The starting design was a nanobody modelled against acyl carrier protein from Mycobacteriales, which it met with all three CDR loops and part of its framework.

Target sequence: MNDIAERVRKVVTEVLWIPPAELDDTKKLADYGLDSPTAIELTVQLEDTFDIRIPEDEAAGLETVNQITEYVKEMVA

Starting nanobody: EVQVVESGGGLVQPGGSLRLSCAASGFTFSDYLTVMAWYRQAPGNQHERVAIIRPGRPPFYPDSVKGRFTISRDNAKNTGYLQMNSLKSEDTAVYYCARMFRDRVARSIFAYWGQGTQVTVSS

The two are predicted to dock like this:
Amino acid sequence: MNDIAERVRKVVTEVLWIPPAELDDTKKLADYGLDSPTAIELTVQLEDTFDIRIPEDEAAGLETVNQITEYVKEMVA
Amino acid sequence: EVQVVESGGGLVQPGGSLRLSCAASGFTFSDYLTVMAWYRQAPGNQHERVAIIRPGRPPFYPDSVKGRFTISRDNAKNTGYLQMNSLKSEDTAVYYCARMFRDRVARSIFAYWGQGTQVTVSS
């Protein structure tokens, strides 16, 4: 069971107002309404949740829950 | 008891319009009444969010419906709406209204759903 993925999903659903059962890990977060202020909030909450730093240029490439999960796995390894 | 009821579905020709309603009752907090989304599901597909309205933010629509659908609400009646214009056969689905809140302690998002209303776009 991948606890990182579940923690990423929790942060994403809270930021974007997505009921957990409706989040598709492969769907682009822009399709849920991710915009610049919300993307900043998401990045800050991910950094706080996992105690990591996500440079702005790397954050811009994280478009889905799957991509965020894989990024966080590498950062906490 | 919280209740959410959708209405306004039906059969319409391509290019036509429908207005869906989402009546809600039993809420104790007005903030929960101001966060509303519409989802749809066709057979064999996942739910798709087609509109969301949040306080202090403009409504959001995915590209599949942007420019054709408009979400709105009448807080005095605890009722939300989805105006659907220029309907296409691809819009055929059961449409569900979600009334959402954030748990103050866990911060998790919870939704109250209606039973859905069928929209069929066919010649």
């Amino acid at each position: 069971m991948n606890d990182i993925a579940e923690r990423v999903r929790k942060v994403v659903t809270e930021v974007l107002w997505i009921p957990p059962a409706e989040l598709d890990d492969t769907k682009k977060l822009a399709d849920y309404g991710l915009d610049s202020p919300t993307a900043i909030e998401l990045t800050v909450q991910l950094e706080d949740t996992f105690d990591i730093r996500i440079p702005e240029d790397e954050a811009a490439g994280l478009e889905t829950v799957n991509q965020i999960t894989e990024y966080v796995k590498e950062m906490v390894a | 008891e919280v209740q959410v009821v959708e209405s306004g579905g039906g059969l319409v020709q391509p290019g036509g319009s429908l207005r869906l309603s989402c009546a809600a009752s039993g809420f104790t907090f007005s903030d929960y009444l101001t966060v509303m989304a519409w989802y749809r599901q066709a057979p064999g597909n996942q739910h798709e969010r087609v509109a969301i309205i949040r306080p202090g933010r403009p409504p959001f629509y995915p590209d599949s419906v942007k420019g054709r659908f408009t979400i709105s609400r009448d807080n005095a009646k605890n009722t939300g709406y989805l105006q659907m214009n220029s309907l296409k056969s691809e819009d055929t689905a059961v449409y569900y209204c979600a009334r959402m809140f954030r748990d103050r302690v866990a911060r998790s998002i919870f939704a109250y759903w209606g039973q859905g209303t069928q929209v069929t776009v066919s010649s």

All structures and binding outcomes described here were computed predictions, not measurements. Residues are numbered sequentially along each chain, not by an antibody scheme.

The binder's V35, R54, M100, R102 and I109 gathered around target W17. In the framework, Y39, H47 and W113 met target E22, while R49 hydrogen-bonded to the target backbone. Each candidate was compared with the reference, the best design so far, beginning with this one.

## Candidate 1: F60→L and M100→L

In CDR2, F60 lay against target Y32 and G33; in CDR3, M100 touched target W17 and P19. In predicted binding, the pair was an improvement, and it became the reference. L60 contacted target G33 and D35, while L100 kept methionine's partners. Leucine may have fitted either site more neatly, but the two effects could not be separated.

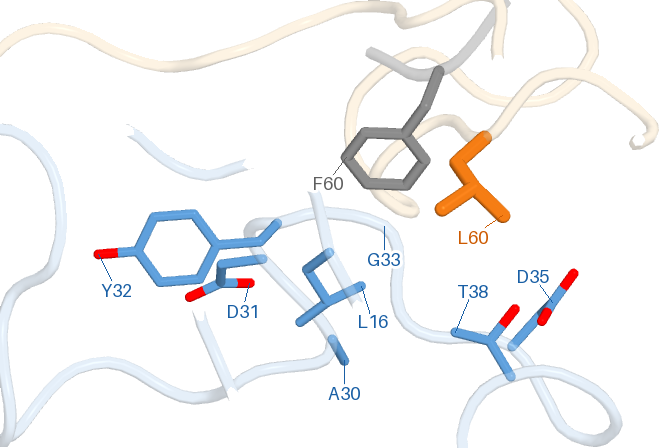
F60→L near target Y32, G33 and D35, with the old side chain gray, the new one orange and target residues blue. The close-ups each come from a single predicted structure, whose polar contacts are dashed; the discussion ignores those that don't recur across predictions.

## Candidate 2: S108→I and I109→K

In CDR3, S108 grazed target P20, and I109 rested on target W17, I18 and P19. The predicted effect on binding was strongly unfavorable. No reliable pose emerged, plausibly because lysine brought a charge to a nonpolar patch.

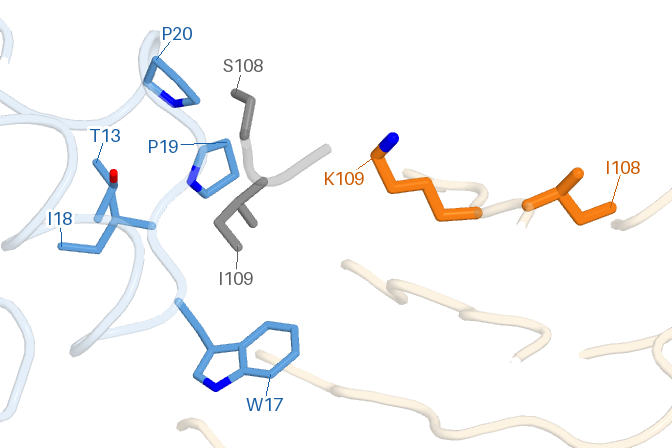
S108→I and I109→K, overlaid on the earlier pose near target W17, I18, P19 and P20.

## Candidate 3: I109→L

Here I109 alone was changed, at its contact with target W17, I18 and P19. Predicted affinity fell sharply, and the binder could not be placed with confidence. Leucine matches isoleucine in size and hydrophobicity but branches farther from the backbone, so shape probably mattered here.

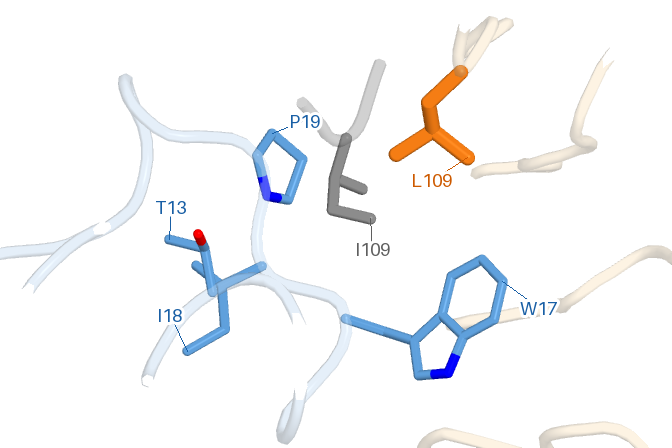
I109→L, overlaid on the earlier pose near target W17, I18 and P19.

## Candidate 4: L100→I and R102→S

L100 touched target W17 and P19, while R102 lay against W17 and hydrogen-bonded to the target's E14 backbone. Modelled binding was severely impaired, with no dependable pose. Serine was probably too short to replace arginine, although altered branching at position 100 may also have hurt.

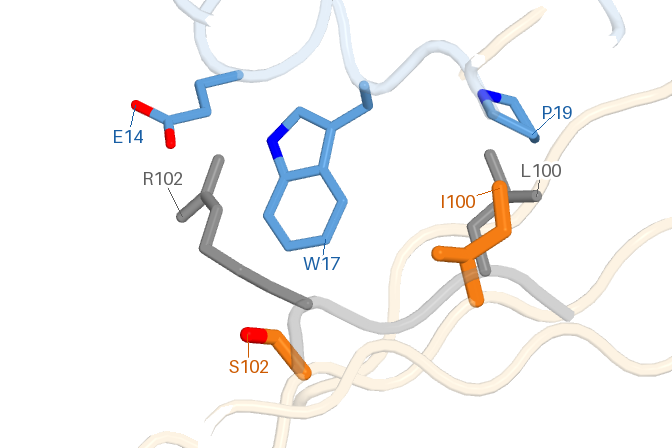
L100→I and R102→S, overlaid on the earlier pose near target E14, W17 and P19.

## Candidate 5: S108→D and F110→T

S108 only brushed target P20, and F110, also in CDR3, had no consistent partner. For predicted binding, this was neither a gain nor a loss, and the reference stood. D108 settled against target P20 and T110 remained unengaged, suggesting that the interface did not need the aromatic ring.

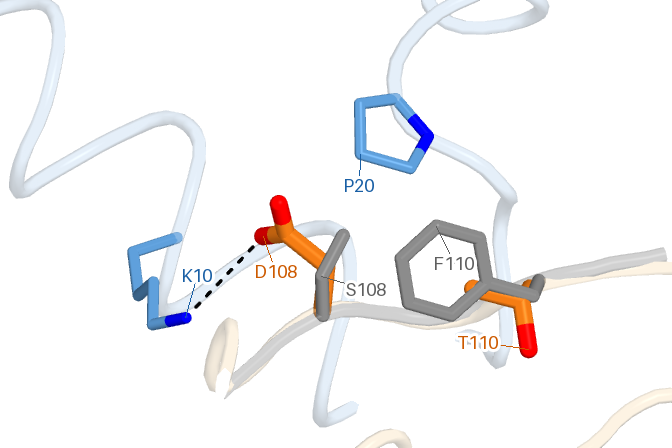
S108→D and F110→T, with target K10 and P20.

## Candidate 6: Y61→F and A106→D

Y61 in CDR2 skimmed target G33, and A106 in CDR3 hydrogen-bonded through its backbone to target K10. The computed effect on binding was favorable, and both substitutions were carried forward. The contacts were unchanged and did not explain the gain, though aspartate may have complemented the positive charge of K10.

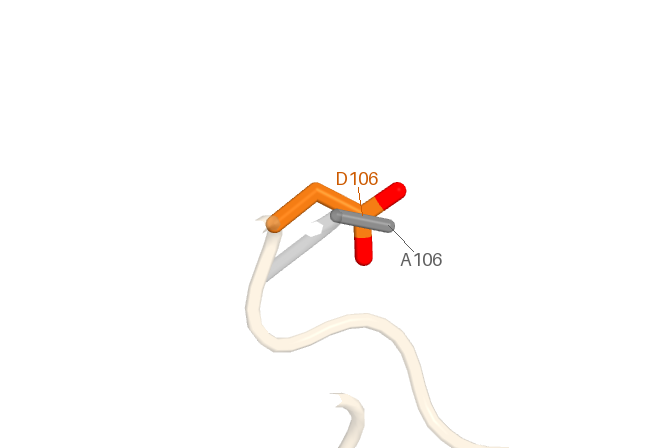
A106→D, with the old binder overlaid on the new pose and no target residue close enough to draw.

## Candidate 7: V35→A

V35 in CDR1 sat against target W17. Predicted affinity improved, making this the reference. A35 kept the contact, and binder P55 now reached W17 too. Binder R49 gained packing against target Y32, and binder R54 a hydrogen bond to target T38. The smaller side chain probably let the surrounding surfaces seat more closely.

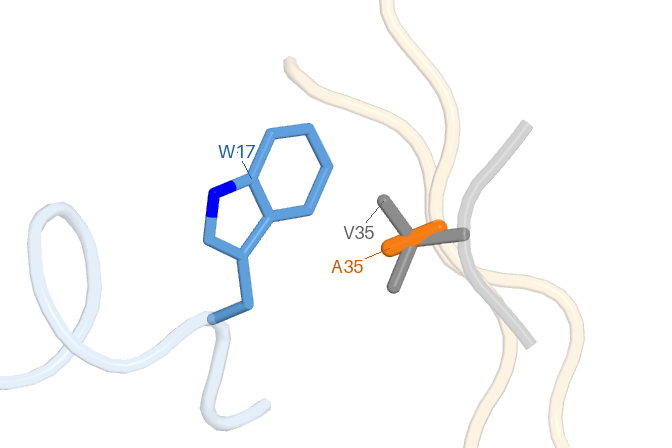
V35→A beside target W17.

## Candidate 8: F101→L

F101 in CDR3 made only glancing contact with target W17. Binding was predicted to be impaired. L101 touched W17 just as lightly, so the contacts offered no explanation; the ring may have helped support the loop.

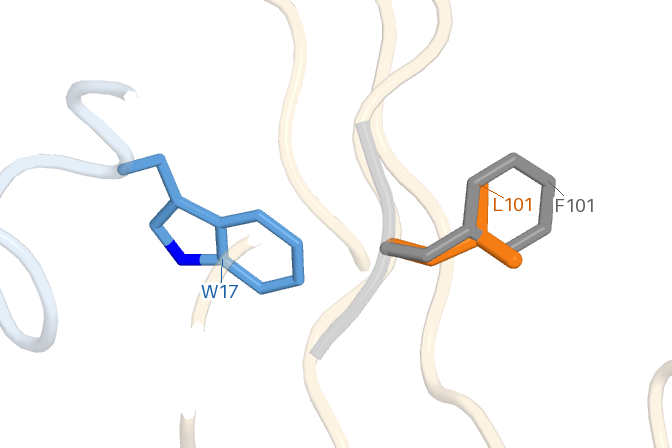
F101→L beside target W17.

## Candidate 9: R107→D and I109→H

R107 in CDR3 grazed target K10 and E14, while I109 covered target W17, I18 and P19. In predicted binding, this was a long step backward, leaving no trustworthy pose. Histidine's polar ring probably suited the patch poorly, and aspartate may have repelled target E14.

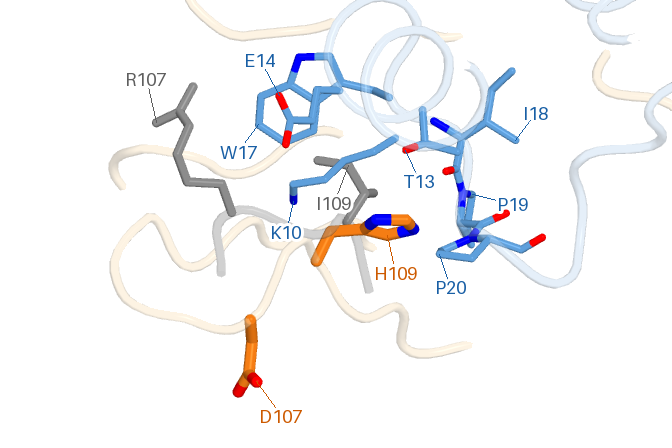
R107→D and I109→H, overlaid on the earlier pose near target K10, E14, W17, I18 and P19.

## Candidate 10: P55→L and L60→N

In CDR2, P55 touched target W17, and L60 lay along target G33, L34 and D35. The expected effect on binding was highly unfavorable. L55 lost steady contact, and N60 kept only G33, adding a hydrogen bond to its backbone. Binder R54 also lost its bond to target T38. One new polar contact apparently could not repay these losses.

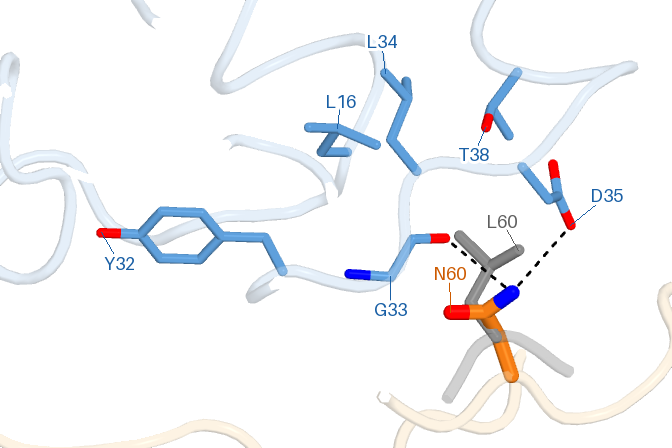
L60→N near target G33, L34 and D35.

## Candidate 11: T34→W and R57→L

T34 in CDR1 brushed target W17, and R57 in CDR2 formed a salt bridge with target E41. Computed affinity was greatly diminished. Neither new side chain held a contact, and the bond from binder R54 to target T38 disappeared. Removing the charge was a likely cost, though tryptophan's bulk may have contributed.

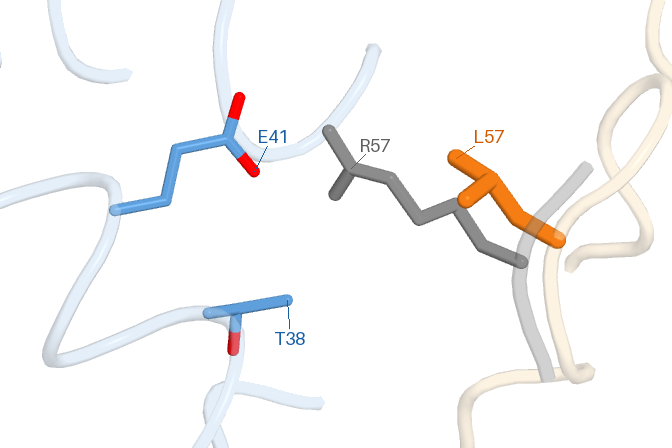
R57→L near target T38 and E41.

## Candidate 12: R107→A and I109→F

R107 lay at the fringe of target K10 and E14, and I109 against target W17, I18 and P19. Modelled binding suffered badly. F109 kept those partners and added target P20, but framework Y39 and R49 lost packing against target E22 and Y32, respectively. The larger ring may have nudged the binder out of position.

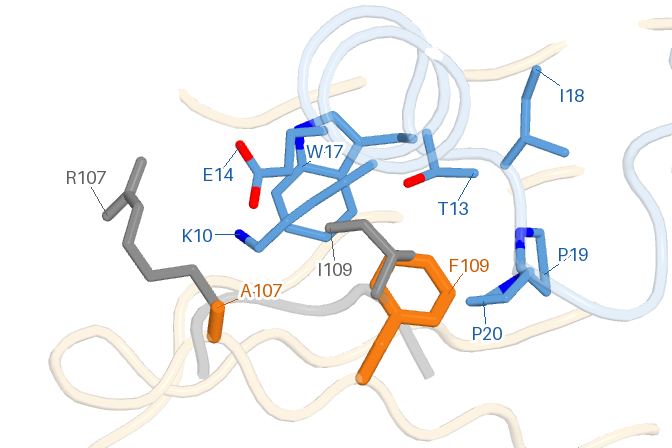
R107→A and I109→F near target K10, E14, W17, I18, P19 and P20.

## Candidate 13: F101→P

Proline replaced F101, which scarcely reached target W17. For predicted binding, this was a major setback. The light contact remained, but binder H47, R49 and L60 lost packing against target E22, Y32 and L34, respectively. Proline's constrained backbone may have distorted CDR3 and shifted the wider interface.

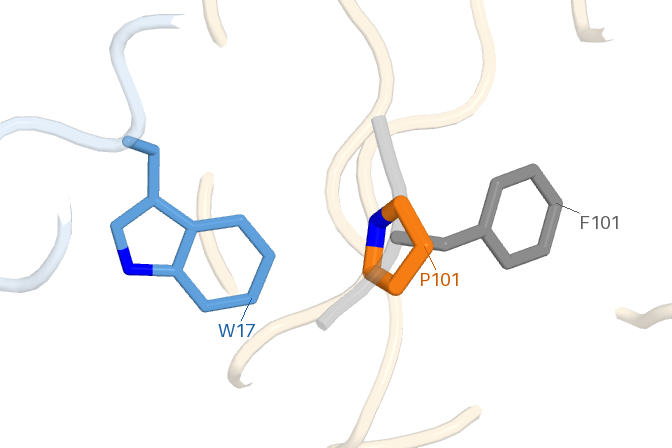
F101→P beside target W17.

## Candidate 14: F101→L and S108→D

In the reference, F101 skimmed target W17 and S108 skimmed target K10. The predicted effect on binding was neutral, and neither substitution was kept. L101 stayed peripheral, while D108 formed a salt bridge with K10, which may have offset the cost of F101→L alone.

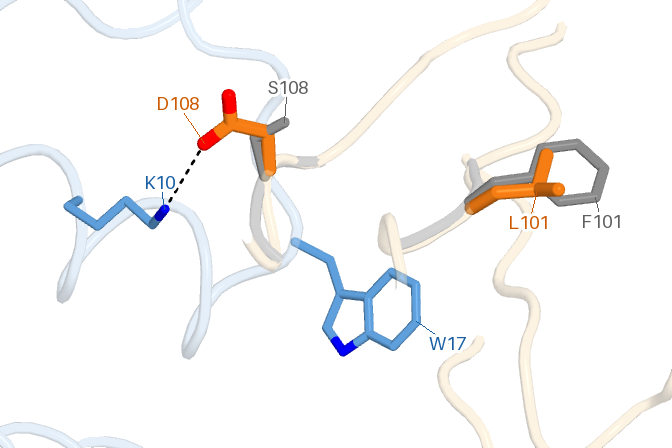
F101→L and S108→D, with target K10 and W17.

## Candidate 15: R107→K

R107 had only slight contact with target K10 and E14. Predicted affinity was retained, and the reference stayed. Lysine preserved both the charge and the faint contacts, suggesting no special need for arginine.

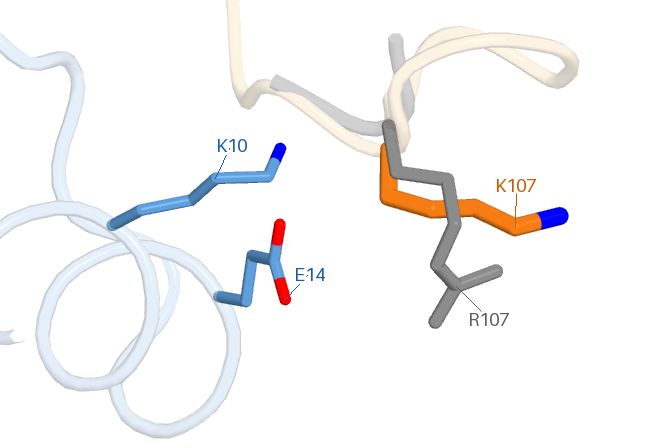
R107→K near target K10 and E14.

## Candidate 16: F101→L and R107→N

F101 lightly touched target W17, as R107 did target K10 and E14. Computed binding was preserved, leaving the reference unchanged. L101 remained marginal, but N107 rested against E14, perhaps compensating for the leucine.

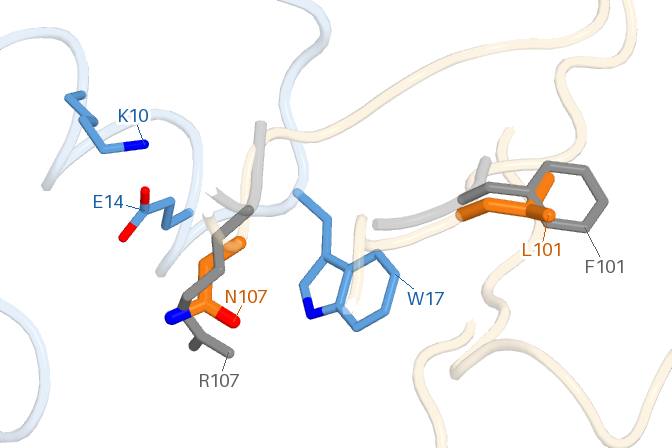
F101→L and R107→N, with target K10, E14 and W17.

## Candidate 17: P55→T and I109→L

P55 and I109 both contacted target W17, with I109 also reaching target I18 and P19. In predicted binding, the pair fell far behind the reference, and no credible pose was found. I109→L had been damaging alone and could have accounted for this, leaving the effect of threonine unknown.

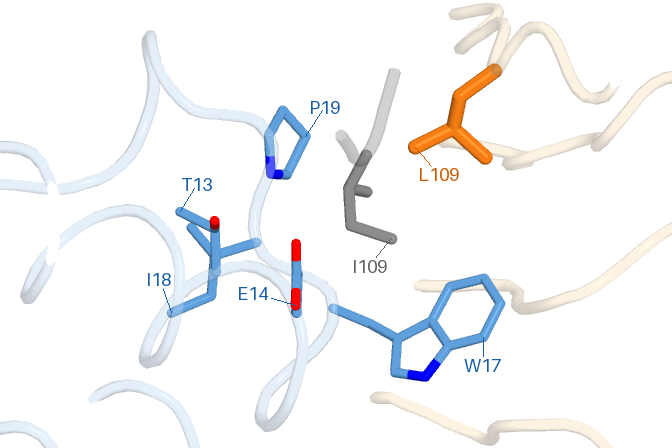
I109→L, overlaid on the earlier pose near target W17, I18 and P19.

## Candidate 18: F61→N and A111→F

F61 grazed target G33 and L34, and A111 in CDR3 grazed target P19. The modelled effect on binding was very unfavorable. N61 brushed only G33, and F111 pressed against P19, while binder Y39 lost target E22. Either crowding by the new ring or weaker support for CDR2 could have been responsible.

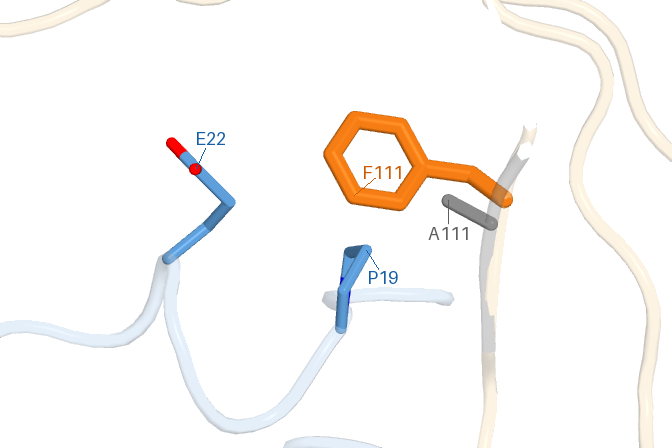
A111→F near target P19 and E22.

## What the predictions favored

The best design was candidate 7, which carried V35→A, F60→L, Y61→F, M100→L and A106→D. Its interface was modelled with confidence, and its predicted binding was far better than that of the start.

Final nanobody: EVQVVESGGGLVQPGGSLRLSCAASGFTFSDYLTAMAWYRQAPGNQHERVAIIRPGRPPLFPDSVKGRFTISRDNAKNTGYLQMNSLKSEDTAVYYCARLFRDRVDRSIFAYWGQGTQVTVSS

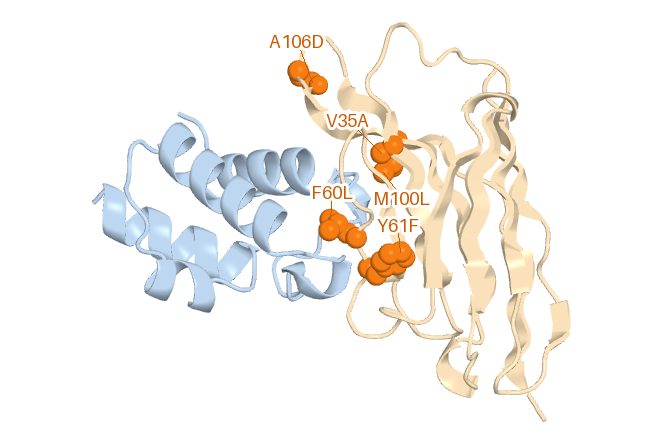
The final complex, with the target pale blue, the binder pale orange and side chains that differ from the start as orange spheres.

The predictions favored a close-fitting enclosure for target W17, built from binder L33, A35, I52, R54, P55, L100, R102 and I109. The clearest preferences were a small side chain at position 35 and isoleucine at 109, where every candidate carrying a replacement fared far worse.

Around this core, they favored binder L60 along target G33 to D35, and framework Y39, H47 and W113 around target E22. Arginines supplied polar anchors: R49 and R102 to the target backbone, R54 to target T38 and R57 to target E41. Binder positions 107, 108 and 110 tolerated some polar substitutions.

The changes to avoid were replacing I109, placing proline or an uncompensated leucine at 101 and, on the weaker evidence of paired substitutions, removing R57 or R102, making 60 or 61 polar, or adding bulk at 34, 55 or 111. An added local contact did not improve predicted binding when the surrounding fit was lost.